The target is a transcription elongation factor NusA-like protein from Thermoproteaceae, or possibly one domain of it.

Target sequence: MRIPFCEFCVKTRLFCSKCQSLLNSGQYEMHDVDVIDAILKLTDNDQKLNNMLSNVEYYKSYEVDDTYFIALKGIRRVPINVVRQIEDKLSEALNRRVKIIEYTADINELVTQVAYPARPTVATTWLPDGTNETEVRIMRRDARRLRLRPSDMARLLSAITNRNVKVKVISHDQLNTA

Starting minibinder sequence: VREFRVEPELRRDEARGTADPTATVVDADGREWLRKELHVNLAEARSAEDRLTVEGQPFRVEFHF

Modelled complex:
Amino acid sequence: MRIPFCEFCVKTRLFCSKCQSLLNSGQYEMHDVDVIDAILKLTDNDQKLNNMLSNVEYYKSYEVDDTYFIALKGIRRVPINVVRQIEDKLSEALNRRVKIIEYTADINELVTQVAYPARPTVATTWLPDGTNETEVRIMRRDARRLRLRPSDMARLLSAITNRNVKVKVISHDQLNTA
Amino acid sequence: VREFRVEPELRRDEARGTADPTATVVDADGREWLRKELHVNLAEARSAEDRLTVEGQPFRVEFHF
């Protein structure tokens, strides 16, 4: 797996100047090091898994409540049953719930992954100055079944996209209206 | 008093089961003042509606799938 830190720096927690700069700038945080270290332990002990992840790139992890959302580039090429096994092993190692997602700049695709099994409507408003606002509309019955609170989902989606994302809970009576 | 019109557009992706209705508010000169883009899962919705306000003028747009 391609990672932003040196393997030695991750494994020892003794950071060279380049790796320390990644932490000091706030581009990465210590929980990213924890996640990468856990992944490296899995791939070091399983050559088949190491080969499957060889072209996968670590993007970023996000801590939301009791869950790590791990954004990876190229994870879609890995069979979903293998991804679920990785999530379970990382969850045990990190003592957190783990959800692996494919990083994308497409807000609709991110919402599909983050809100699963809900299938919300996404509304984006573009103003003439090029600014935008995005609203994710989730049915109340689906919001109750989600692991994320609407406010936590909004923060997560905003952090991944670097956009202003809001999440609105709607009733079944509003499904076919605004 | 500025006159506006709403230009609707609908794109469907039957393979994915999604639709992307778009409403663009333009003035008489064809200048865009606001664009609203929706992404809808067709299993969850049979229509989509939204409301827009441009220069104090309200607009309602409704799409049927």
């Amino acid at each position: 797996m391609r990672i932003p830190f040196c393997e030695f720096c991750v494994k020892t927690r003794l950071f060279c100047s380049k790796c320390q700069s990644l932490l000091n700038s706030g581009q990465y945080e210590m929980h990213d090091v924890d996640v990468i270290d856990a992944i490296l332990k899995l791939t070091d002990n399983d050559q088949k898994l190491n080969n499957m992840l060889s072209n996968v790139e670590y993007y970023k992890s996000y801590e939301v409540d009791d869950t790590y959302f791990i954004a990876l580039k190229g994870i879609r090429r890995v069979p979903i049953n293998v991804v679920r096994q990785i999530e379970d092993k990382l969850s045990e190692a990190l003592n957190r719930r783990v959800k692996i997602i494919e990083y994308t700049a497409d807000i609709n695709e991110l919402v599909t992954q983050v809100a699963y099994p809900a299938r919300p409507t996404v509304a984006t408003t573009w103003l003439p100055d090029g600014t935008n606002e995005t609203e994710v509309r989730i049915m109340r019955r689906d919001a109750r079944r989600l692991r994320l609170r609407p406010s936590d989902m909004a923060r997560l989606l905003s952090a991944i996209t670097n956009r202003n994302v809001k999440v609105k809970v709607i009733s079944h009576d509003q499904l076919n209206t605004a | 008093v500025r006159e506006f019109r709403v230009e609707p557009e609908l794109r469907r992706d039957e393979a994915r089961g999604t639709a992307d209705p778009t409403a663009t508010v333009v003035d008489a000169d064809g200048r865009e003042w606001l664009r609203k883009e929706l992404h809808v899962n067709l299993a969850e919705a049979r229509s989509a509606e939204d409301r827009l306000t441009v220069e104090g003028q309200p607009f309602r747009v409704e799409f049927h799938f």

All structures and effects on binding described here are computed, and none has been tested by experiment.

The first candidate changes the binder at E32V in a loop, V40S in strand 3 and E49M in strand 4. The original residues only graze the target: E32 at P128, V40 at T121, and E49 at R137 and T177. The candidate is a far poorer predicted binder, and the starting design remains the incumbent, the best design so far. No reliable bound arrangement emerges, a loss that such faint contacts do not explain.

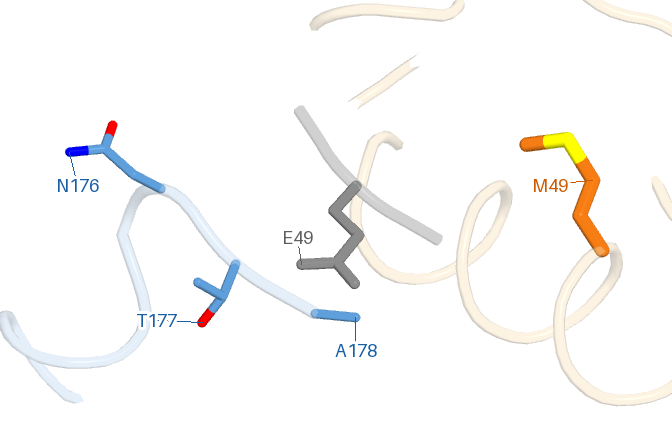
E49M overlaid on the starting pose near target N176, T177 and A178, with the old side chain gray, the new one orange and target residues blue. Only one of the repeated predictions is pictured each time, with dashes for its possible hydrogen bonds; the description keeps to bonds found in a majority of the models.

The next candidate combines K36R in strand 3, D50Q in strand 4 and E62Y in strand 5. Binder K36 lies near the like charge of target R137, D50 forms a salt bridge with that arginine, and E62 makes no lasting contact. Computed binding goes up, and this becomes the incumbent.

R36 hydrogen-bonds to target T125 and, along with Q50, rests against A178, while Y62 stays out of the interface. Binder L38 now packs against target A123, and the backbone of binder E49 hydrogen-bonds with those of target N176 and A178. These additions may outweigh the lost salt bridge, though no single change can be credited.

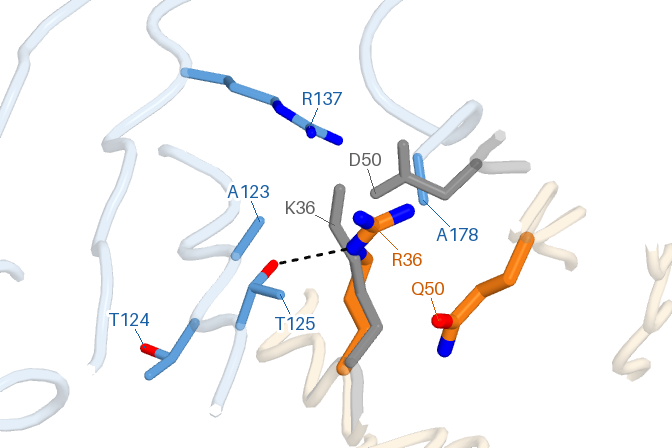
K36R and D50Q with target A123, T124, T125, R137 and A178.

R31A, R35W and E49F follow. The binder's loop residue R31 brushes target P128, R35 in strand 3 lies against W126 and pairs with its backbone, and E49 has its newly gained backbone bonds. This candidate ranks far worse and cannot be placed on the target with confidence. The bulky rings may crowd the paired backbones, but their effects cannot be separated from that of R31A.

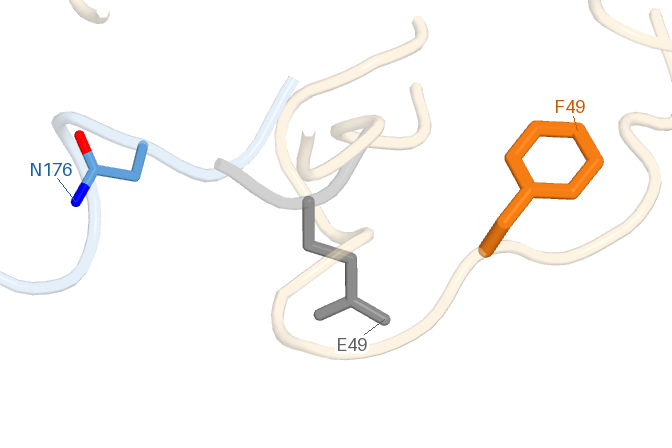
E49F overlaid on the incumbent's pose beside target N176.

E49V and Q50E alter neighbors in strand 4, where E49 bonds to the target's backbone at N176 and A178 and Q50 leans on A178. The modelled interface improves, so both changes are carried into a new incumbent.

V49 only skims target N176, but E50 restores the salt bridge with R137. Binder R36 is now close to R137 too, so the glutamate may help offset their repulsion. Valine also suits a strand well, and either change could contribute.

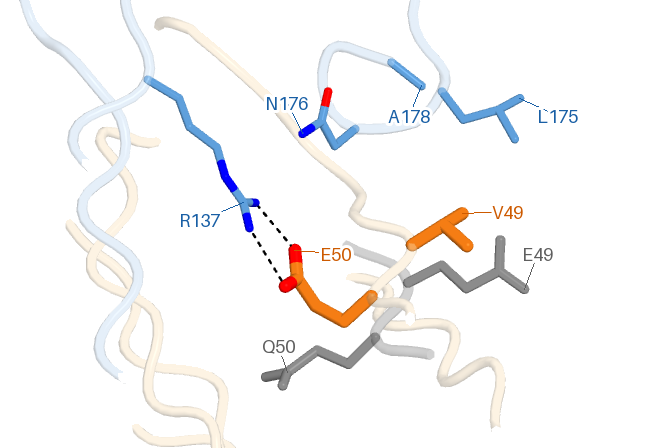
E49V and Q50E with target R137, L175, N176 and A178.

Another candidate introduces E37D, L38A and E50A. In strand 3, binder E37 pairs with the backbone of target T124 and both packs against and hydrogen-bonds to W126. L38 rests on target A123, and E50 bridges to R137. Computed binding drops steeply, leaving no dependable pose. Every change shortens a contacting side chain, so lost reach, packing and charge pairing are all plausible causes.

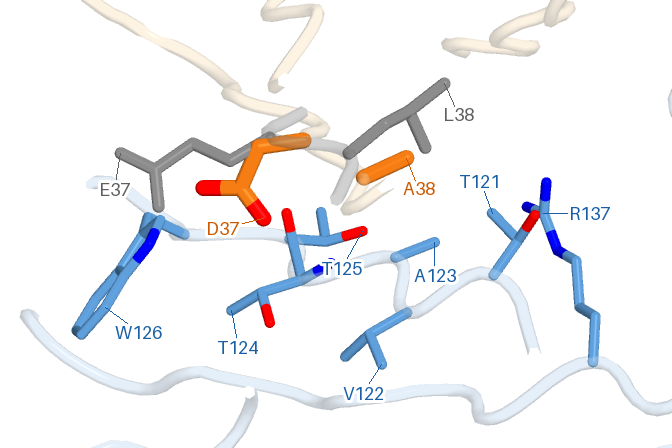
E37D and L38A overlaid on the incumbent's pose, with target T121 through W126 and R137.

H39E and E44K both alter charge. Binder H39, in strand 3, packs against target N108 and pairs with the backbone of V122. In the following loop, E44 lies along target R119 and forms a salt bridge with it, despite the nearby negative charge of D142. The result is a much poorer predicted binder with no convincing placement. Lysine would be expected to repel R119, and losing the histidine ring may add to the cost.

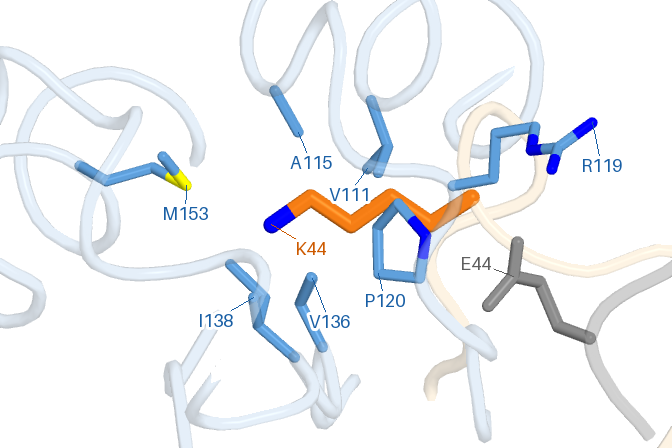
E44K overlaid on the incumbent's pose, with target residues including A115, R119 and P120.

R16S and N41Y replace a binder loop arginine that forms a salt bridge with target E109 and a strand 3 asparagine that rests against target R119. The candidate ranks far below the incumbent, and its position on the target is uncertain. Serine cannot replace the charge pair, and tyrosine may be too large for the space beside R119.

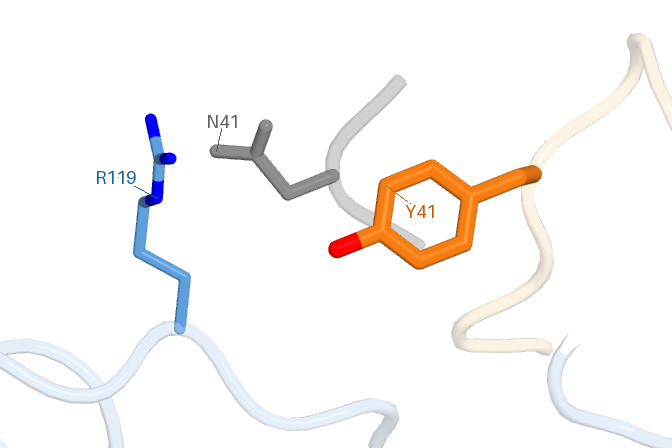
N41Y overlaid on the incumbent's pose next to target R119.

The combination R16N, R36S and E44Y changes the binder residues that bond to target E109, T125 and R119, respectively. Computed binding goes down, and the incumbent stays.

N16 makes a backbone-mediated hydrogen bond to target R119, and S36 scarcely reaches T124. Y44 packs against target M139 and L175 and hydrogen-bonds to D142. Binder V54 gains contact with target L127, while binder L34 and N41 lose their packing on T125 and R119. The new contacts apparently fail to repay these losses and the missing salt bridges.

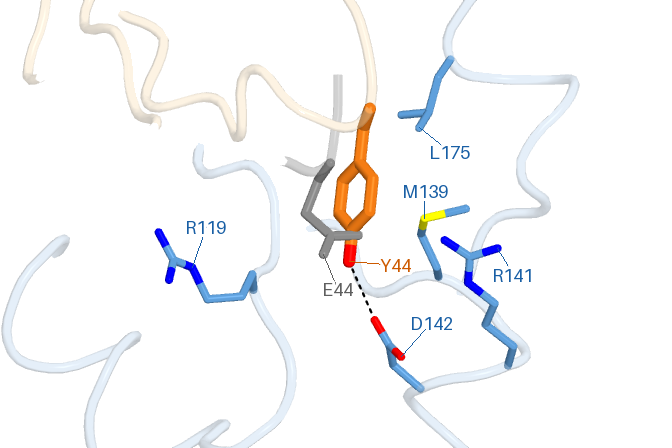
E44Y with target R119, M139, R141, D142 and L175.

Next come L34Y, E37N and A43D. In binder strand 3, L34 sits against target T125 and E37 engages T124 and W126, while A43 in the loop lightly touches R119. The modelled interface deteriorates sharply, and no trustworthy pose remains. Asparagine lacks glutamate's length and charge, which may matter at W126, although the other changes could also be responsible.

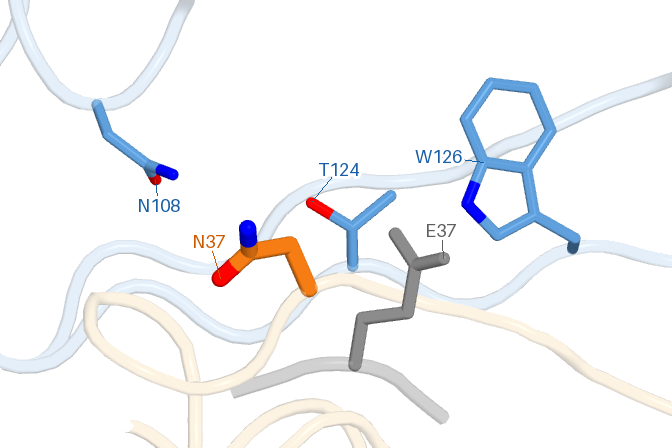
E37N overlaid on the incumbent's pose, with target N108, T124 and W126.

R35S is paired with R46K. Binder R35 lies against target W126 and bonds to its backbone, whereas the loop residue R46 has no persistent target contact. This is a far poorer predicted binder, without a credible bound arrangement. Because R46K is a mild change at a noncontacting position, R35S is the likelier cause. Serine can still form backbone bonds, but it cannot cover a tryptophan ring as arginine can.

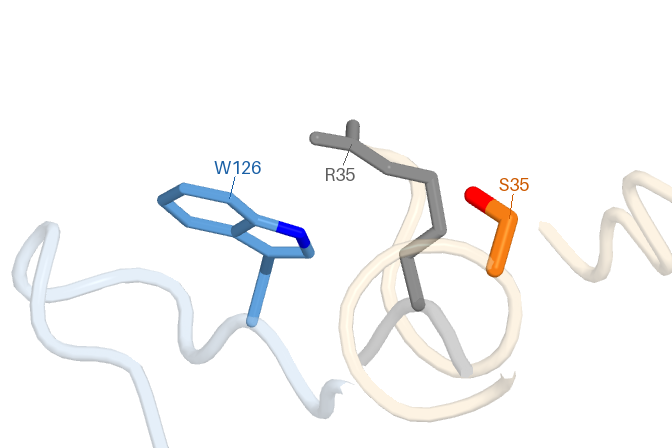
R35S overlaid on the incumbent's pose beside target W126.

A further candidate joins R36N with E44K. Binder R36 hydrogen-bonds to target T125, and E44 pairs with the charge of R119. It ranks much worse and has no well-defined place on the target. The charge reversal at position 44 is again suspect, though asparagine may also be too short to stand in for R36.

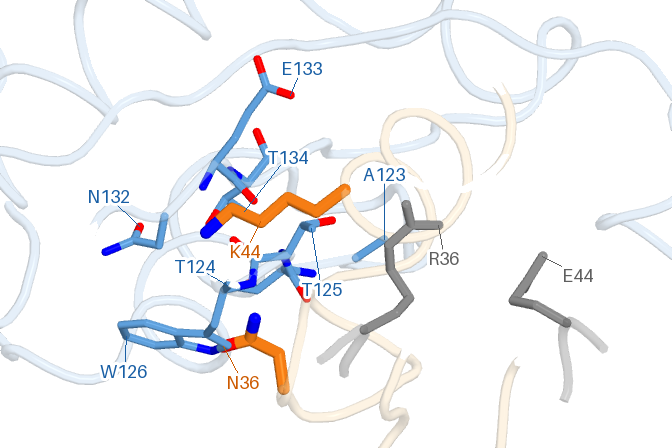
E44K and R36N overlaid on the incumbent's pose, with target residues including A123, T124, T125 and W126.

R35Y and E44D change the binder side chains lying against target W126 and R119. Computed binding falls a long way, with no reliable pose to inspect. Aspartate keeps the negative charge but has less reach, and tyrosine offers a rigid ring in place of a flexible cation. Similar charge or bulk may not suffice here, though either change alone could account for the loss.

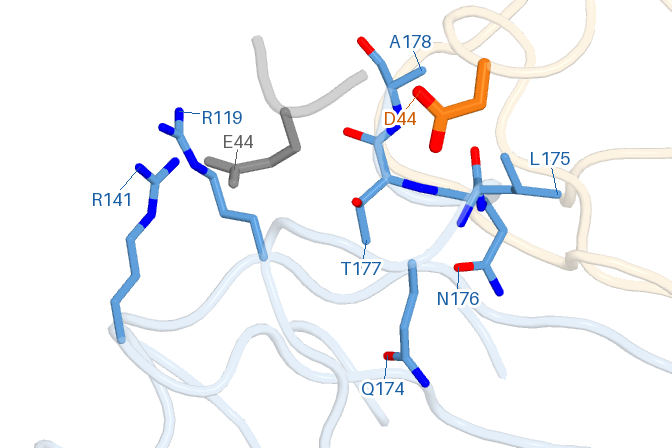
E44D overlaid on the incumbent's pose, with target residues including R119, R141 and L175.

R36L, E37S and E44G replace the binder side chains that bond to target T125, W126 and R119, respectively. The modelled interface deteriorates greatly, and the binder shifts on the target.

L36 packs against T125 without a hydrogen bond. S37 keeps its backbone pairing with T124 and contact with W126, but loses the hydrogen bond to the latter. G44 merely grazes target T177 and A178. Binder N41 gains hydrogen bonding to R119, while L34 leaves T125. Backbone pairing and packing seem unable to make up for the lost polar side chains.

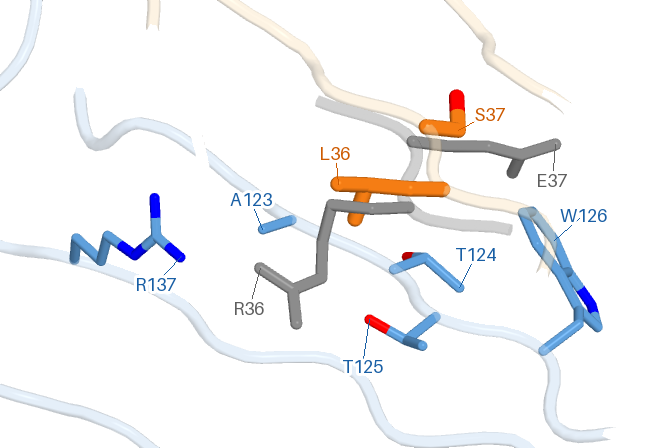
E37S and R36L with target A123 through W126 and R137.

N41F and E44M put hydrophobic side chains at two binder positions that rest against target R119. The candidate is a much poorer predicted binder, and its placement is unresolved. Both could in principle pack along an arginine, but neither complements its charge, which may explain the loss.

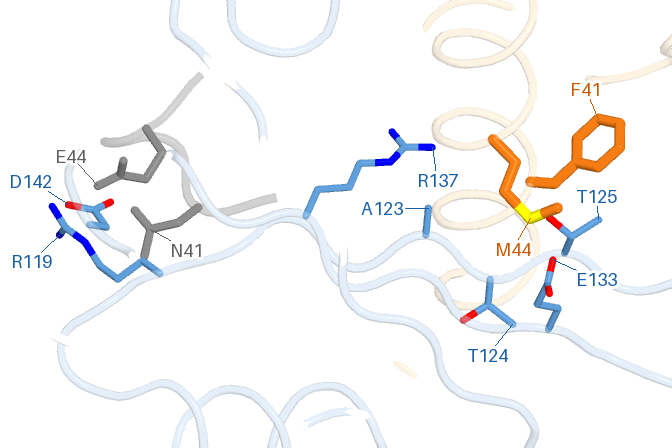
E44M and N41F overlaid on the incumbent's pose, with target residues including R119, R137 and D142.

In the candidate with L34Q, H39L and S47L, the outgoing binder residues are L34 against target T125, H39 against N108 and V122, and S47 of strand 4, in slight contact with N176 and A178. It ranks far worse, yielding no believable pose. Glutamine makes a packing residue polar, while the leucines bring nonpolar groups near target asparagines. Any of these might fit poorly.

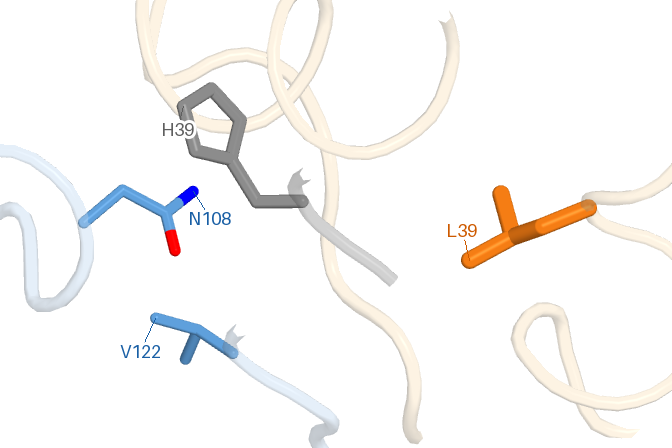
H39L overlaid on the incumbent's pose, with target N108 and V122.

E32Y, R35K and E37I are tried together. Binder E32 brushes target P128, while R35 and E37 both lie against W126 and pair with the target's backbone. Computed binding goes down heavily, and the pose is uncertain. Lysine retains the charge but lacks arginine's flat guanidinium group, and isoleucine's side chain cannot hydrogen-bond. Both may weaken the hold on W126, though neither is tested alone.

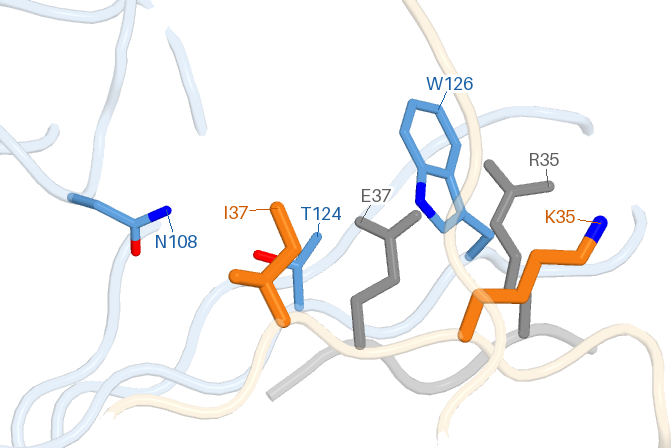
E37I and R35K with target N108, T124 and W126.

Another candidate carries A43Y, E44S and S47R. Binder A43 just reaches target R119, E44 forms a salt bridge with it, and S47 grazes N176 and A178. The modelled interface deteriorates severely, with no dependable arrangement. Serine removes the salt bridge, and the much larger residues at 43 and 47 may bring crowding.

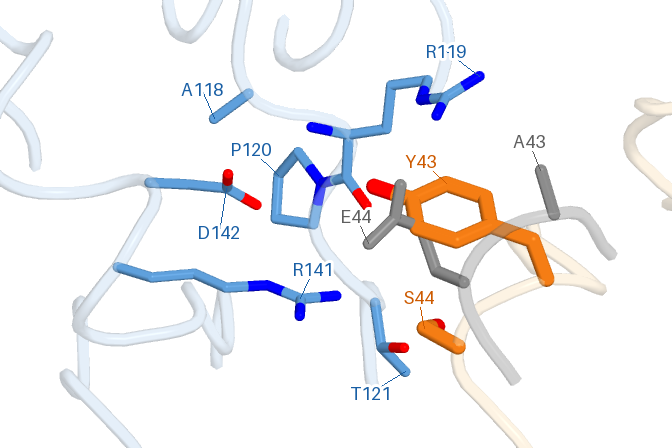
E44S and A43Y overlaid on the incumbent's pose, with target A118 through T121, R141 and D142.

The best design overall is the incumbent carrying K36R, E49V, D50E and E62Y, with position 50 having passed through glutamine. It is a far better predicted binder than the starting design, and its interface is modelled with confidence.

Final sequence: VREFRVEPELRRDEARGTADPTATVVDADGREWLRRELHVNLAEARSAVERLTVEGQPFRVYFHF

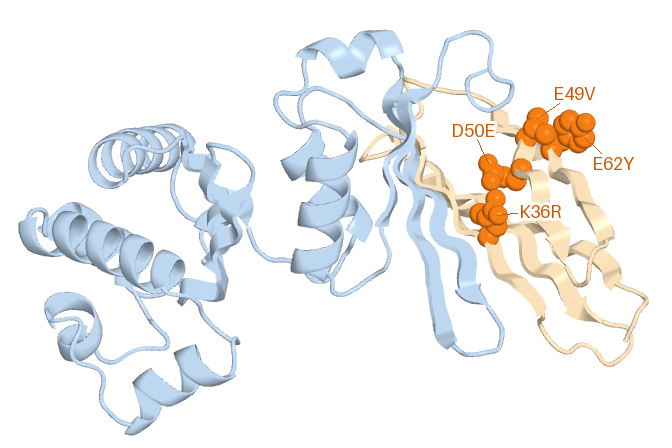
The final complex, with the target pale blue, the binder pale orange and side chains that differ from the start as orange spheres.

For this target, the predictions favor a binder strand that pairs with the target's own, through the backbones of binder R35, E37 and H39 against target W126, T124 and V122. Around W126 they favor arginine at 35 for packing and glutamate at 37 for packing and hydrogen bonding. Leucines at 34 and 38 cover target T125 and A123, arginine at 36 bonds to T125, and histidine at 39 and asparagine at 41 rest against N108 and R119.

They also favor complementary charges around this strand: binder R16 for target E109, E44 for R119 and E50 for R137. The last pairing is helpful but apparently dispensable, since an improved candidate has glutamine there. Position 49 accommodates valine, while candidates with methionine or phenylalanine rank far worse.

The predictions discourage shortening the contacting side chains, making the polar ones hydrophobic, reversing the charge at 44 and adding bulk beside target R119. Every candidate that replaces R35, E37 or E44 ranks worse, even with a similar residue. Because changes always come in groups, these preferences are inferences rather than isolated effects.